Biochemist: Which surface does this nanobody cover on the head-tail adaptor protein from Nostoc linckia?

The target sequence is: MGEPFTFQPVNGQAGSKYGIFRDAYTGVDTDGVSIATVEPTIGVRLSDFSQAPRRMDICIIRGVTYRVLRSEPDGDGGSMLYLEKTGVS

The starting nanobody is: EVQLVESGGGLVQAGGSLRLSCAASGFTFSDFYGYWYRQAPGKEREWVAAIDSYGDTEYADSVKGRFTISRDNSKNTVYLQMNSLKPEDTAVYYCNVKILYRNHPLQSYWGQGTQVTVSS

Predicted starting complex, target first:
């Protein structure tokens, strides 16, 4: 249902997890005016984690390294992780 | 070529303080996470604290309020200020740095460790 990615928690060992990745894009508001870049996200199920993902955790998705900026639980066992691509090349 | 050199360990009485330093060399970019771990004799290595590229911090419950991790990007150095030390803080303390390369495997480096001994 999702795609595999590597998850490195701040306080543990890396492991393979599954999530629904949505890459970054520039959004438009209801007026059709370009307003903001939508940051990349990955939707996950919290039961797949020994502790909820949080700021400072690292995701490697399709070979690209992201840091987690925040996690927004949906109240139904899932969470949306908001990501930032790292800058070291 | 990346090297980490820890310093600042030693013997201190309970209630005392120490400041550990971890000087990193072999890279010139500041997008790294700094970590401290510790290992007491006969125990597994445990995470103590972390600091991200923006200076945000996280701590193990056992050290919250007593230890402070910080960084100086101009010196590529990570610090651990340890206050109100207890005998159970006795351990070898290890610095760990993860360099966040965009399109490469996560690169992780470890220092040699520095001994901290807290006497009662």
């Amino acid at each position: 249902m999702g795609e595999p990615f590597t998850f490195q928690p701040v306080n543990g060992q890396a492991g393979s997890k599954y999530g629904i990745f949505r890459d970054a894009y520039t959004g438009v508001d209801t007026d059709g005016v370009s307003i903001a870049t939508v940051e990349p996200t990955i939707g996950v199920r919290l039961s797949d984690f020994s502790q909820a993902p949080r700021r400072m955790d690292i995701c490697i998705i399709r070979g690209v390294t992201y840091r987690v900026l925040r996690s927004e639980p949906d109240g139904d066992g899932g969470s949306m992780l908001y990501l930032e691509k790292t800058g070291v090349s | 070529e990346v090297q980490l050199v820890e310093s600042g360990g030693g013997l201190v009485q309970a209630g005392g303080s120490l400041r550990l330093s971890c000087a990193a060399s072999g890279f010139t970019f500041s997008d790294f996470y700094g970590y401290w771990y510790r290992q007491a004799p006969g125990k597994e290595r445990e995470w103590v604290a972390a600091i991200d590229s923006y200076g945000d911090t996280e701590y193990a419950d056992s050290v919250k309020g007593r230890f402070t991790i910080s960084r100086d990007n101009s010196k590529n150095t990570v610090y651990l200020q340890m206050n109100s030390l207890k005998p159970e803080d006795t351990a070898v303390y290890y610095c760990n740095v993860k360099i966040l390369y965009r399109n490469h495997p996560l690169q992780s480096y470890w220092g040699q460790g520095t001994q901290v001994t807290v006497s009662s």

Structural biologist: A patch of strands and loops, with the target's V10, M56 and I58 offering hydrophobic surface and R54, R55, R67 and E84 supplying charge. Numbering is sequential along each chain, rather than by antibody convention. All structures and outcomes here are computational predictions, untested by experiment.

Biochemist: Tell me if P to D at position 105, in CDR3, compromises binding.

Structural biologist: Yes, predicted binding is badly compromised. P105 has no lasting target contact, yet the aspartate variant cannot be placed reliably. Perhaps proline shapes the loop.

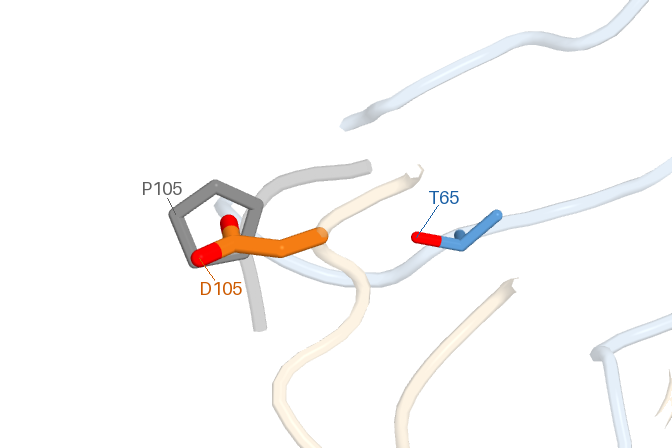
P to D at position 105 near target T65, overlaid on the earlier pose, with the old side chain gray, the new orange and target residues blue. The close-ups each come from a single predicted structure, whose polar contacts are dashed; only those that persist from model to model count as bonds in the text.

Biochemist: Where does a design with Y to F at position 33 and I to V at position 51 land against the best design so far?

Structural biologist: Below it, in the predictions. In CDR1, position 33 keeps the target's I58 but trades M56 for T86, while 51, in CDR2, loses a glancing contact with M56. The pose shifts, breaking the binder's D31 salt bridge to target R67. Either substitution could be responsible.

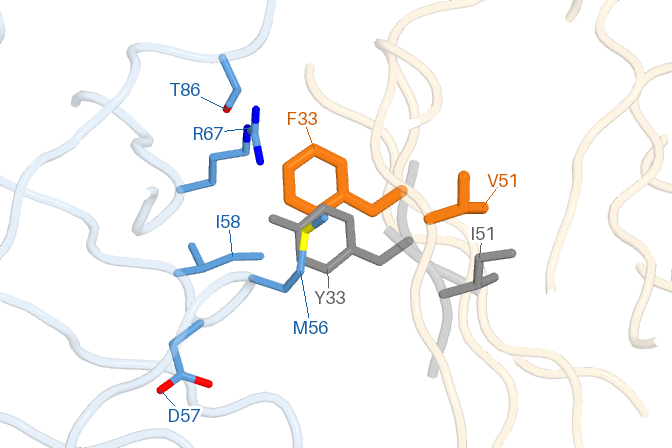
Y to F at position 33 and I to V at position 51, with target M56, I58, R67 and T86.

Biochemist: Is S to W at position 53 likely to reinforce the interaction?

Structural biologist: No, it is expected to undermine it severely. This CDR2 serine hydrogen-bonds to the target's R67, whereas tryptophan yields no dependable pose. The large ring probably does not fit.

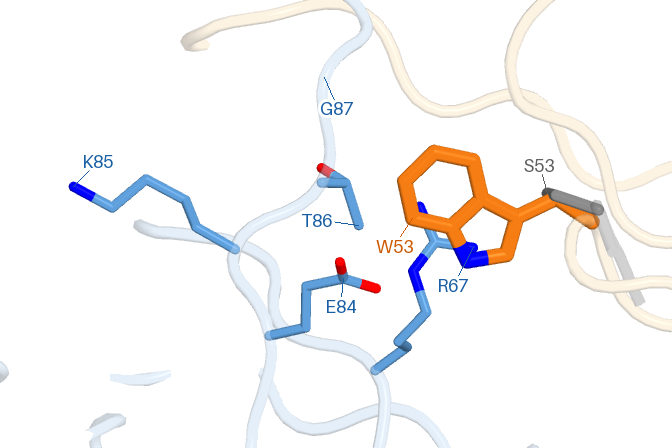
S to W at position 53, overlaid on the earlier pose, with target R67 and E84 through G87.

Biochemist: Y to L at position 35 with K to W at position 98: good idea or bad?

Structural biologist: Good idea; predicted affinity rises, and both carry forward. Leucine keeps CDR1's contact with the target's V10. In CDR3, lysine touches only target Q8, while tryptophan also reaches V10 and I58, plausibly covering hydrophobic surface. The binder's Y33 and Y37 gain hydrogen bonds to target backbone. This design cannot divide the credit.

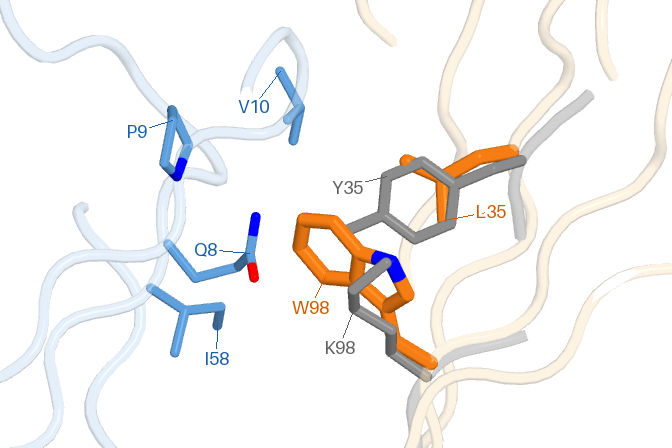
Y to L at position 35 and K to W at position 98, with target Q8, P9, V10 and I58.

Biochemist: Is it correct that L to S at position 100 outperforms the best design so far?

Structural biologist: Incorrect; it is predicted to underperform by far. This CDR3 leucine rests against the target's I58. Serine leaves it to hydrogen-bond with T65, and the binder's Y101 and R102 lose their backbone bonds to that threonine.

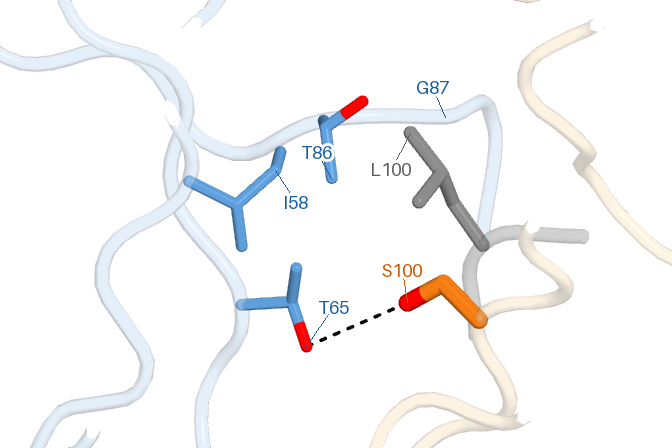
L to S at position 100, with target I58, T65, T86 and G87.

Biochemist: How should L to H at position 100 be ranked?

Structural biologist: Far below the best design so far, as modelled. Histidine touches the target's T65, T86 and G87 but also abandons I58, and the same backbone bonds disappear. Restoring bulk apparently cannot replace hydrophobic fit.

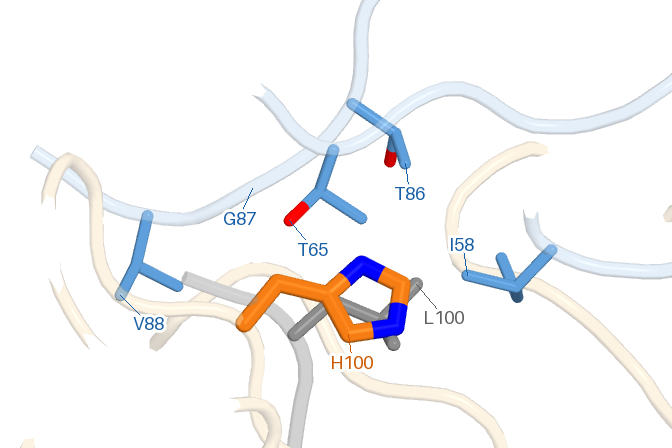
L to H at position 100, with target I58, T65 and T86 through V88.

Biochemist: Tell me if W to Y at position 98 with R to M at position 102 compromises binding.

Structural biologist: Yes, heavily, by prediction. Tyrosine hydrogen-bonds to the target's Q8 but misses V10. In CDR3, R102 bonds to the backbone of target T65 and T86 through V88; methionine only leans against G87 and S89. Either loss may matter.

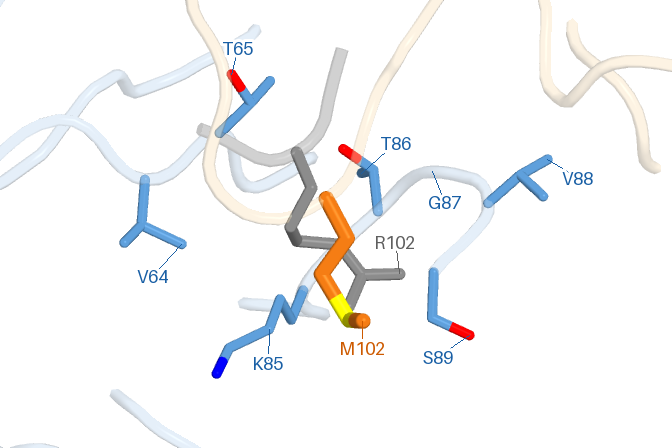
R to M at position 102, with target V64, T65 and K85 through S89.

Biochemist: Where does L to I at position 106 land?

Structural biologist: Above the best design so far in predicted binding, so it carries forward. Both side chains lie against the target's Q8 and I58 from CDR3, so the contacts do not explain the gain.

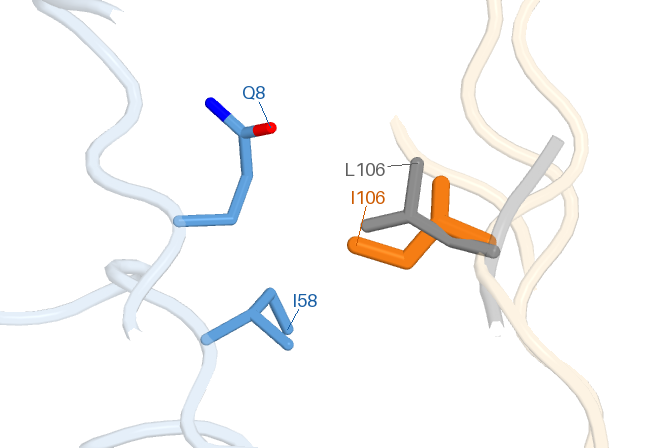
L to I at position 106, with target Q8 and I58.

Biochemist: Is Y to P at position 54 with L to Y at position 100 likely to reinforce the interaction?

Structural biologist: No, likely to undermine it greatly, the model says. Proline forfeits the CDR2 tyrosine's hydrogen bond to target E84. Y100 sits against T86 and G87 instead of I58, and the binder's D31 loses its salt bridge. The substitutions' effects cannot be separated.

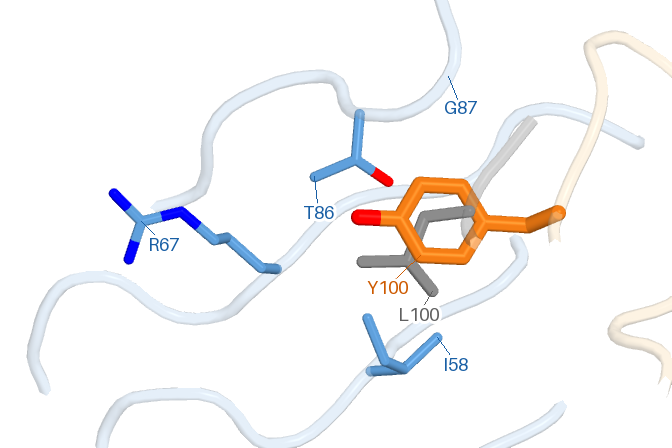
L to Y at position 100, with target I58, R67, T86 and G87.

Biochemist: D to I at position 56 with E to L at position 58: good or bad for binding?

Structural biologist: Bad; predicted binding drops sharply, with no trustworthy pose. In CDR2, D56 only grazes the target, but E58 forms salt bridges with its R54 and R55. Removing both acids plausibly leaves those arginines without partners.

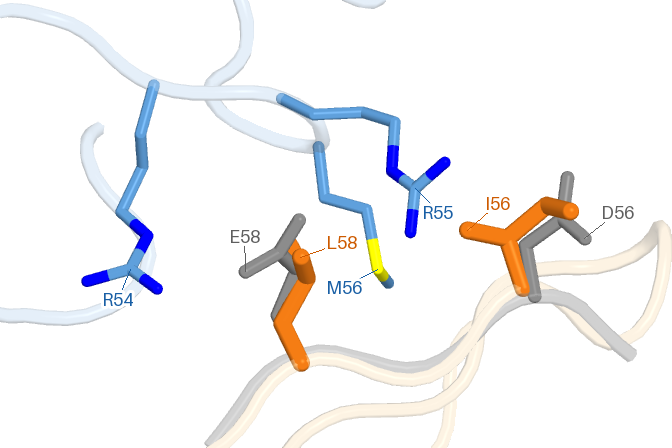
D to I at position 56 and E to L at position 58, overlaid on the earlier pose, with target R54, R55 and M56.

Biochemist: Is it correct that R to P at position 102 outperforms the best design so far?

Structural biologist: Incorrect; it is predicted to underperform. Arginine touches the target's K85 and S89 and bonds to the backbone of T65, T86 and G87. Proline merely rests against G87, and the binder's Y101 also loses its bond to T65.

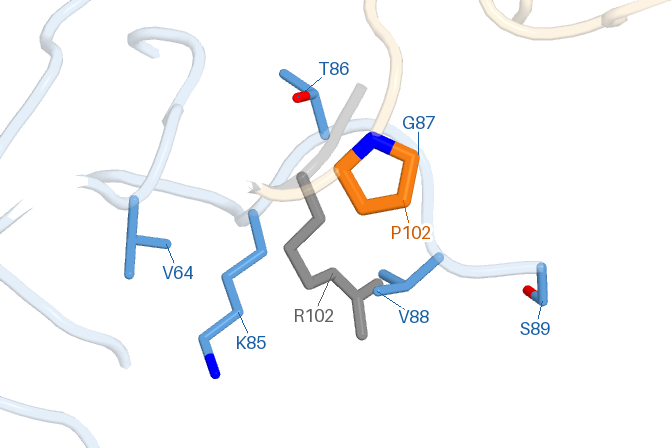
R to P at position 102, with target V64 and K85 through S89.

Biochemist: How should N to Y at position 103 with I to L at position 106 be ranked?

Structural biologist: Above the best design so far, by prediction, and both are kept. In CDR3, asparagine only brushes the target's G63 and V64, while tyrosine settles against V64, a plausible hydrophobic gain. Leucine keeps I58 but drops Q8. Neither substitution is isolated here.

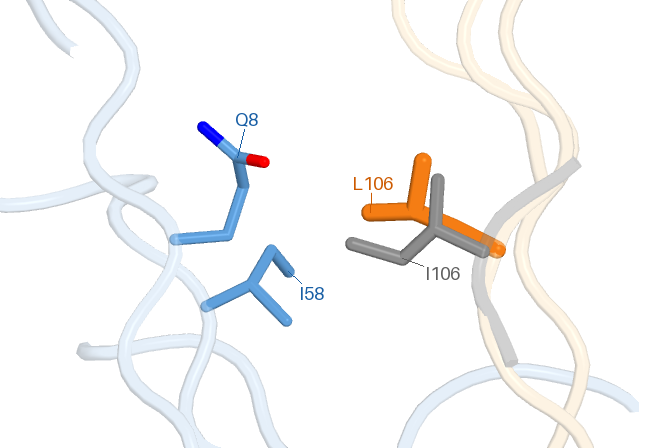
I to L at position 106, with target Q8 and I58.

Biochemist: Tell me if R to P at position 102 compromises binding in this background.

Structural biologist: No, predicted binding is intact, though no better, so arginine stays. This time proline preserves the target's K85 contact and T65 backbone bond, and the binder's Y103 gains a hydrogen bond to K85. The altered neighbors may compensate.

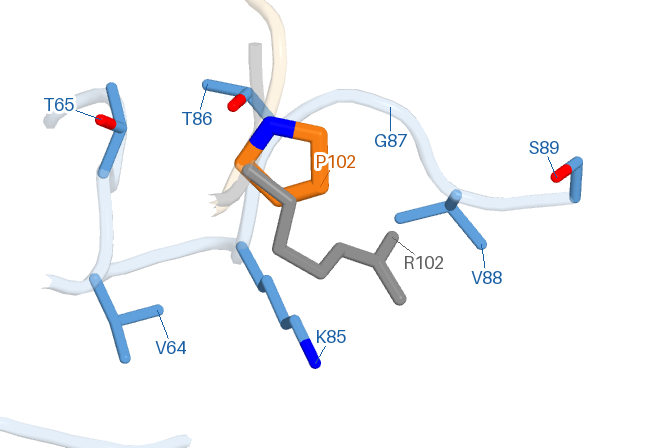
R to P at position 102, with target V64, T65 and K85 through S89.

Biochemist: Where does W to V at position 98 with L to P at position 100 land?

Structural biologist: Far below the best design so far, without a reliable predicted pose. Both original residues touch the target's I58. Valine may be too short, and proline may distort the loop.

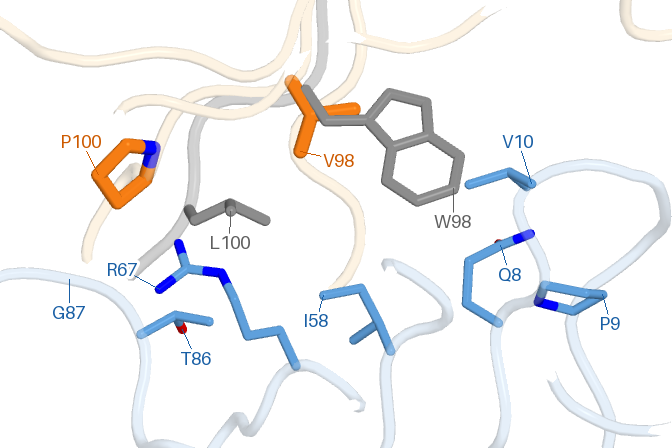
W to V at position 98 and L to P at position 100, overlaid on the earlier pose, with target Q8, V10, I58 and T86.

Biochemist: Is W to K at position 98 likely to reinforce the interaction?

Structural biologist: No, it is expected to undermine it severely. Lysine holds none of tryptophan's contacts with target Q8, V10 and I58, and the binder's L35 and Y37 lose V10 too. This isolates position 98, suggesting the broad ring supports the whole patch.

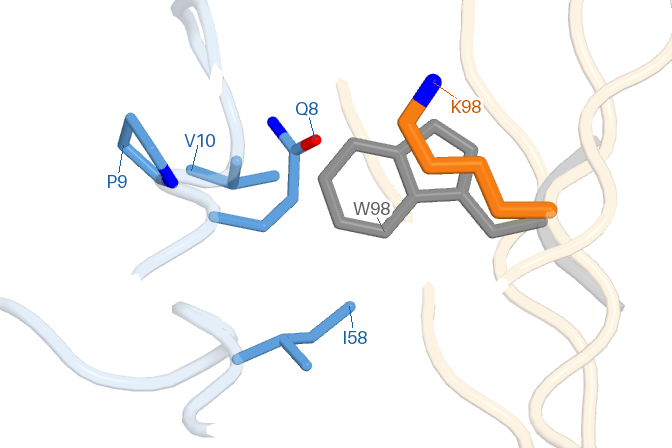
W to K at position 98, with target Q8, P9, V10 and I58.

Biochemist: R to G at position 102: good idea or bad?

Structural biologist: Bad idea; predicted binding drops. Glycine maintains backbone bonds to the target's T65 and T86 but loses K85 and S89, so backbone bonding alone seems insufficient.

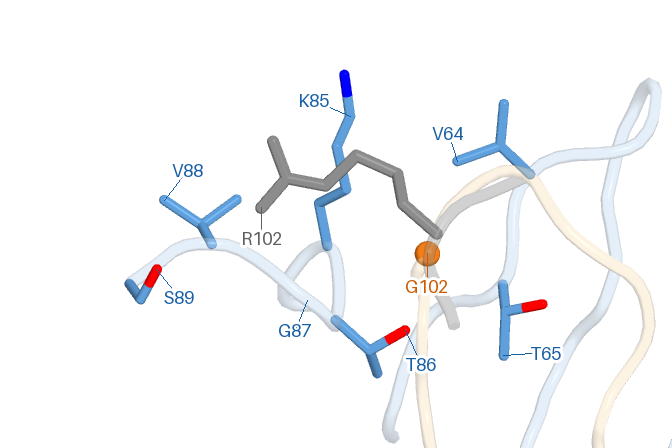
R to G at position 102, with target V64, T65 and K85 through S89.

Biochemist: Which design is best overall?

Structural biologist: The one with Y to L at position 35, K to W at position 98 and N to Y at position 103, with leucine restored at 106. It is predicted to bind far better than the start, with a confidently modelled interface.

Its sequence is: EVQLVESGGGLVQAGGSLRLSCAASGFTFSDFYGLWYRQAPGKEREWVAAIDSYGDTEYADSVKGRFTISRDNSKNTVYLQMNSLKPEDTAVYYCNVWILYRYHPLQSYWGQGTQVTVSS

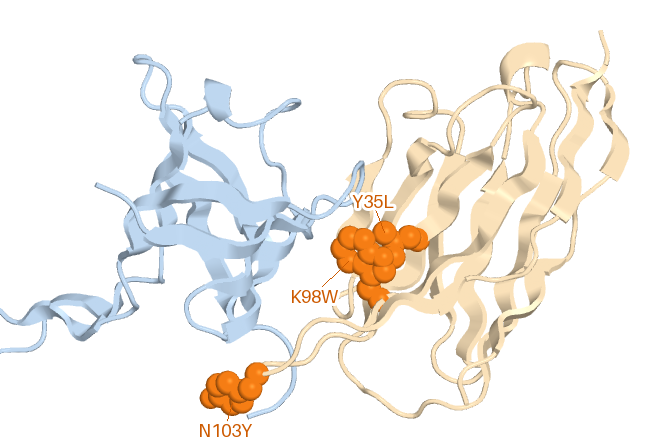
The final complex, target pale blue and binder pale orange, with side chains that differ from the start as orange spheres.

Biochemist: What does this target want from a binder?

Structural biologist: The predictions favor hydrophobic cover for its V10, M56 and I58, centered on the binder's W98 and L100, with Y33, L35 and an aliphatic residue at 106 alongside. Y103 adds an aromatic against target V64. Around that, they favor acids at binder positions 31 and 58 facing target arginines, and Y54 bonding to target E84. Binder position 102 should keep both the target's T65 backbone and K85 engaged, which arginine does most consistently.

They disfavor lysine at 98, serine or histidine at 100, tryptophan at 53 and stripping CDR2 of its acids at 56 and 58. They also caution against aspartate in place of P105, even though that proline has no lasting contact with the target.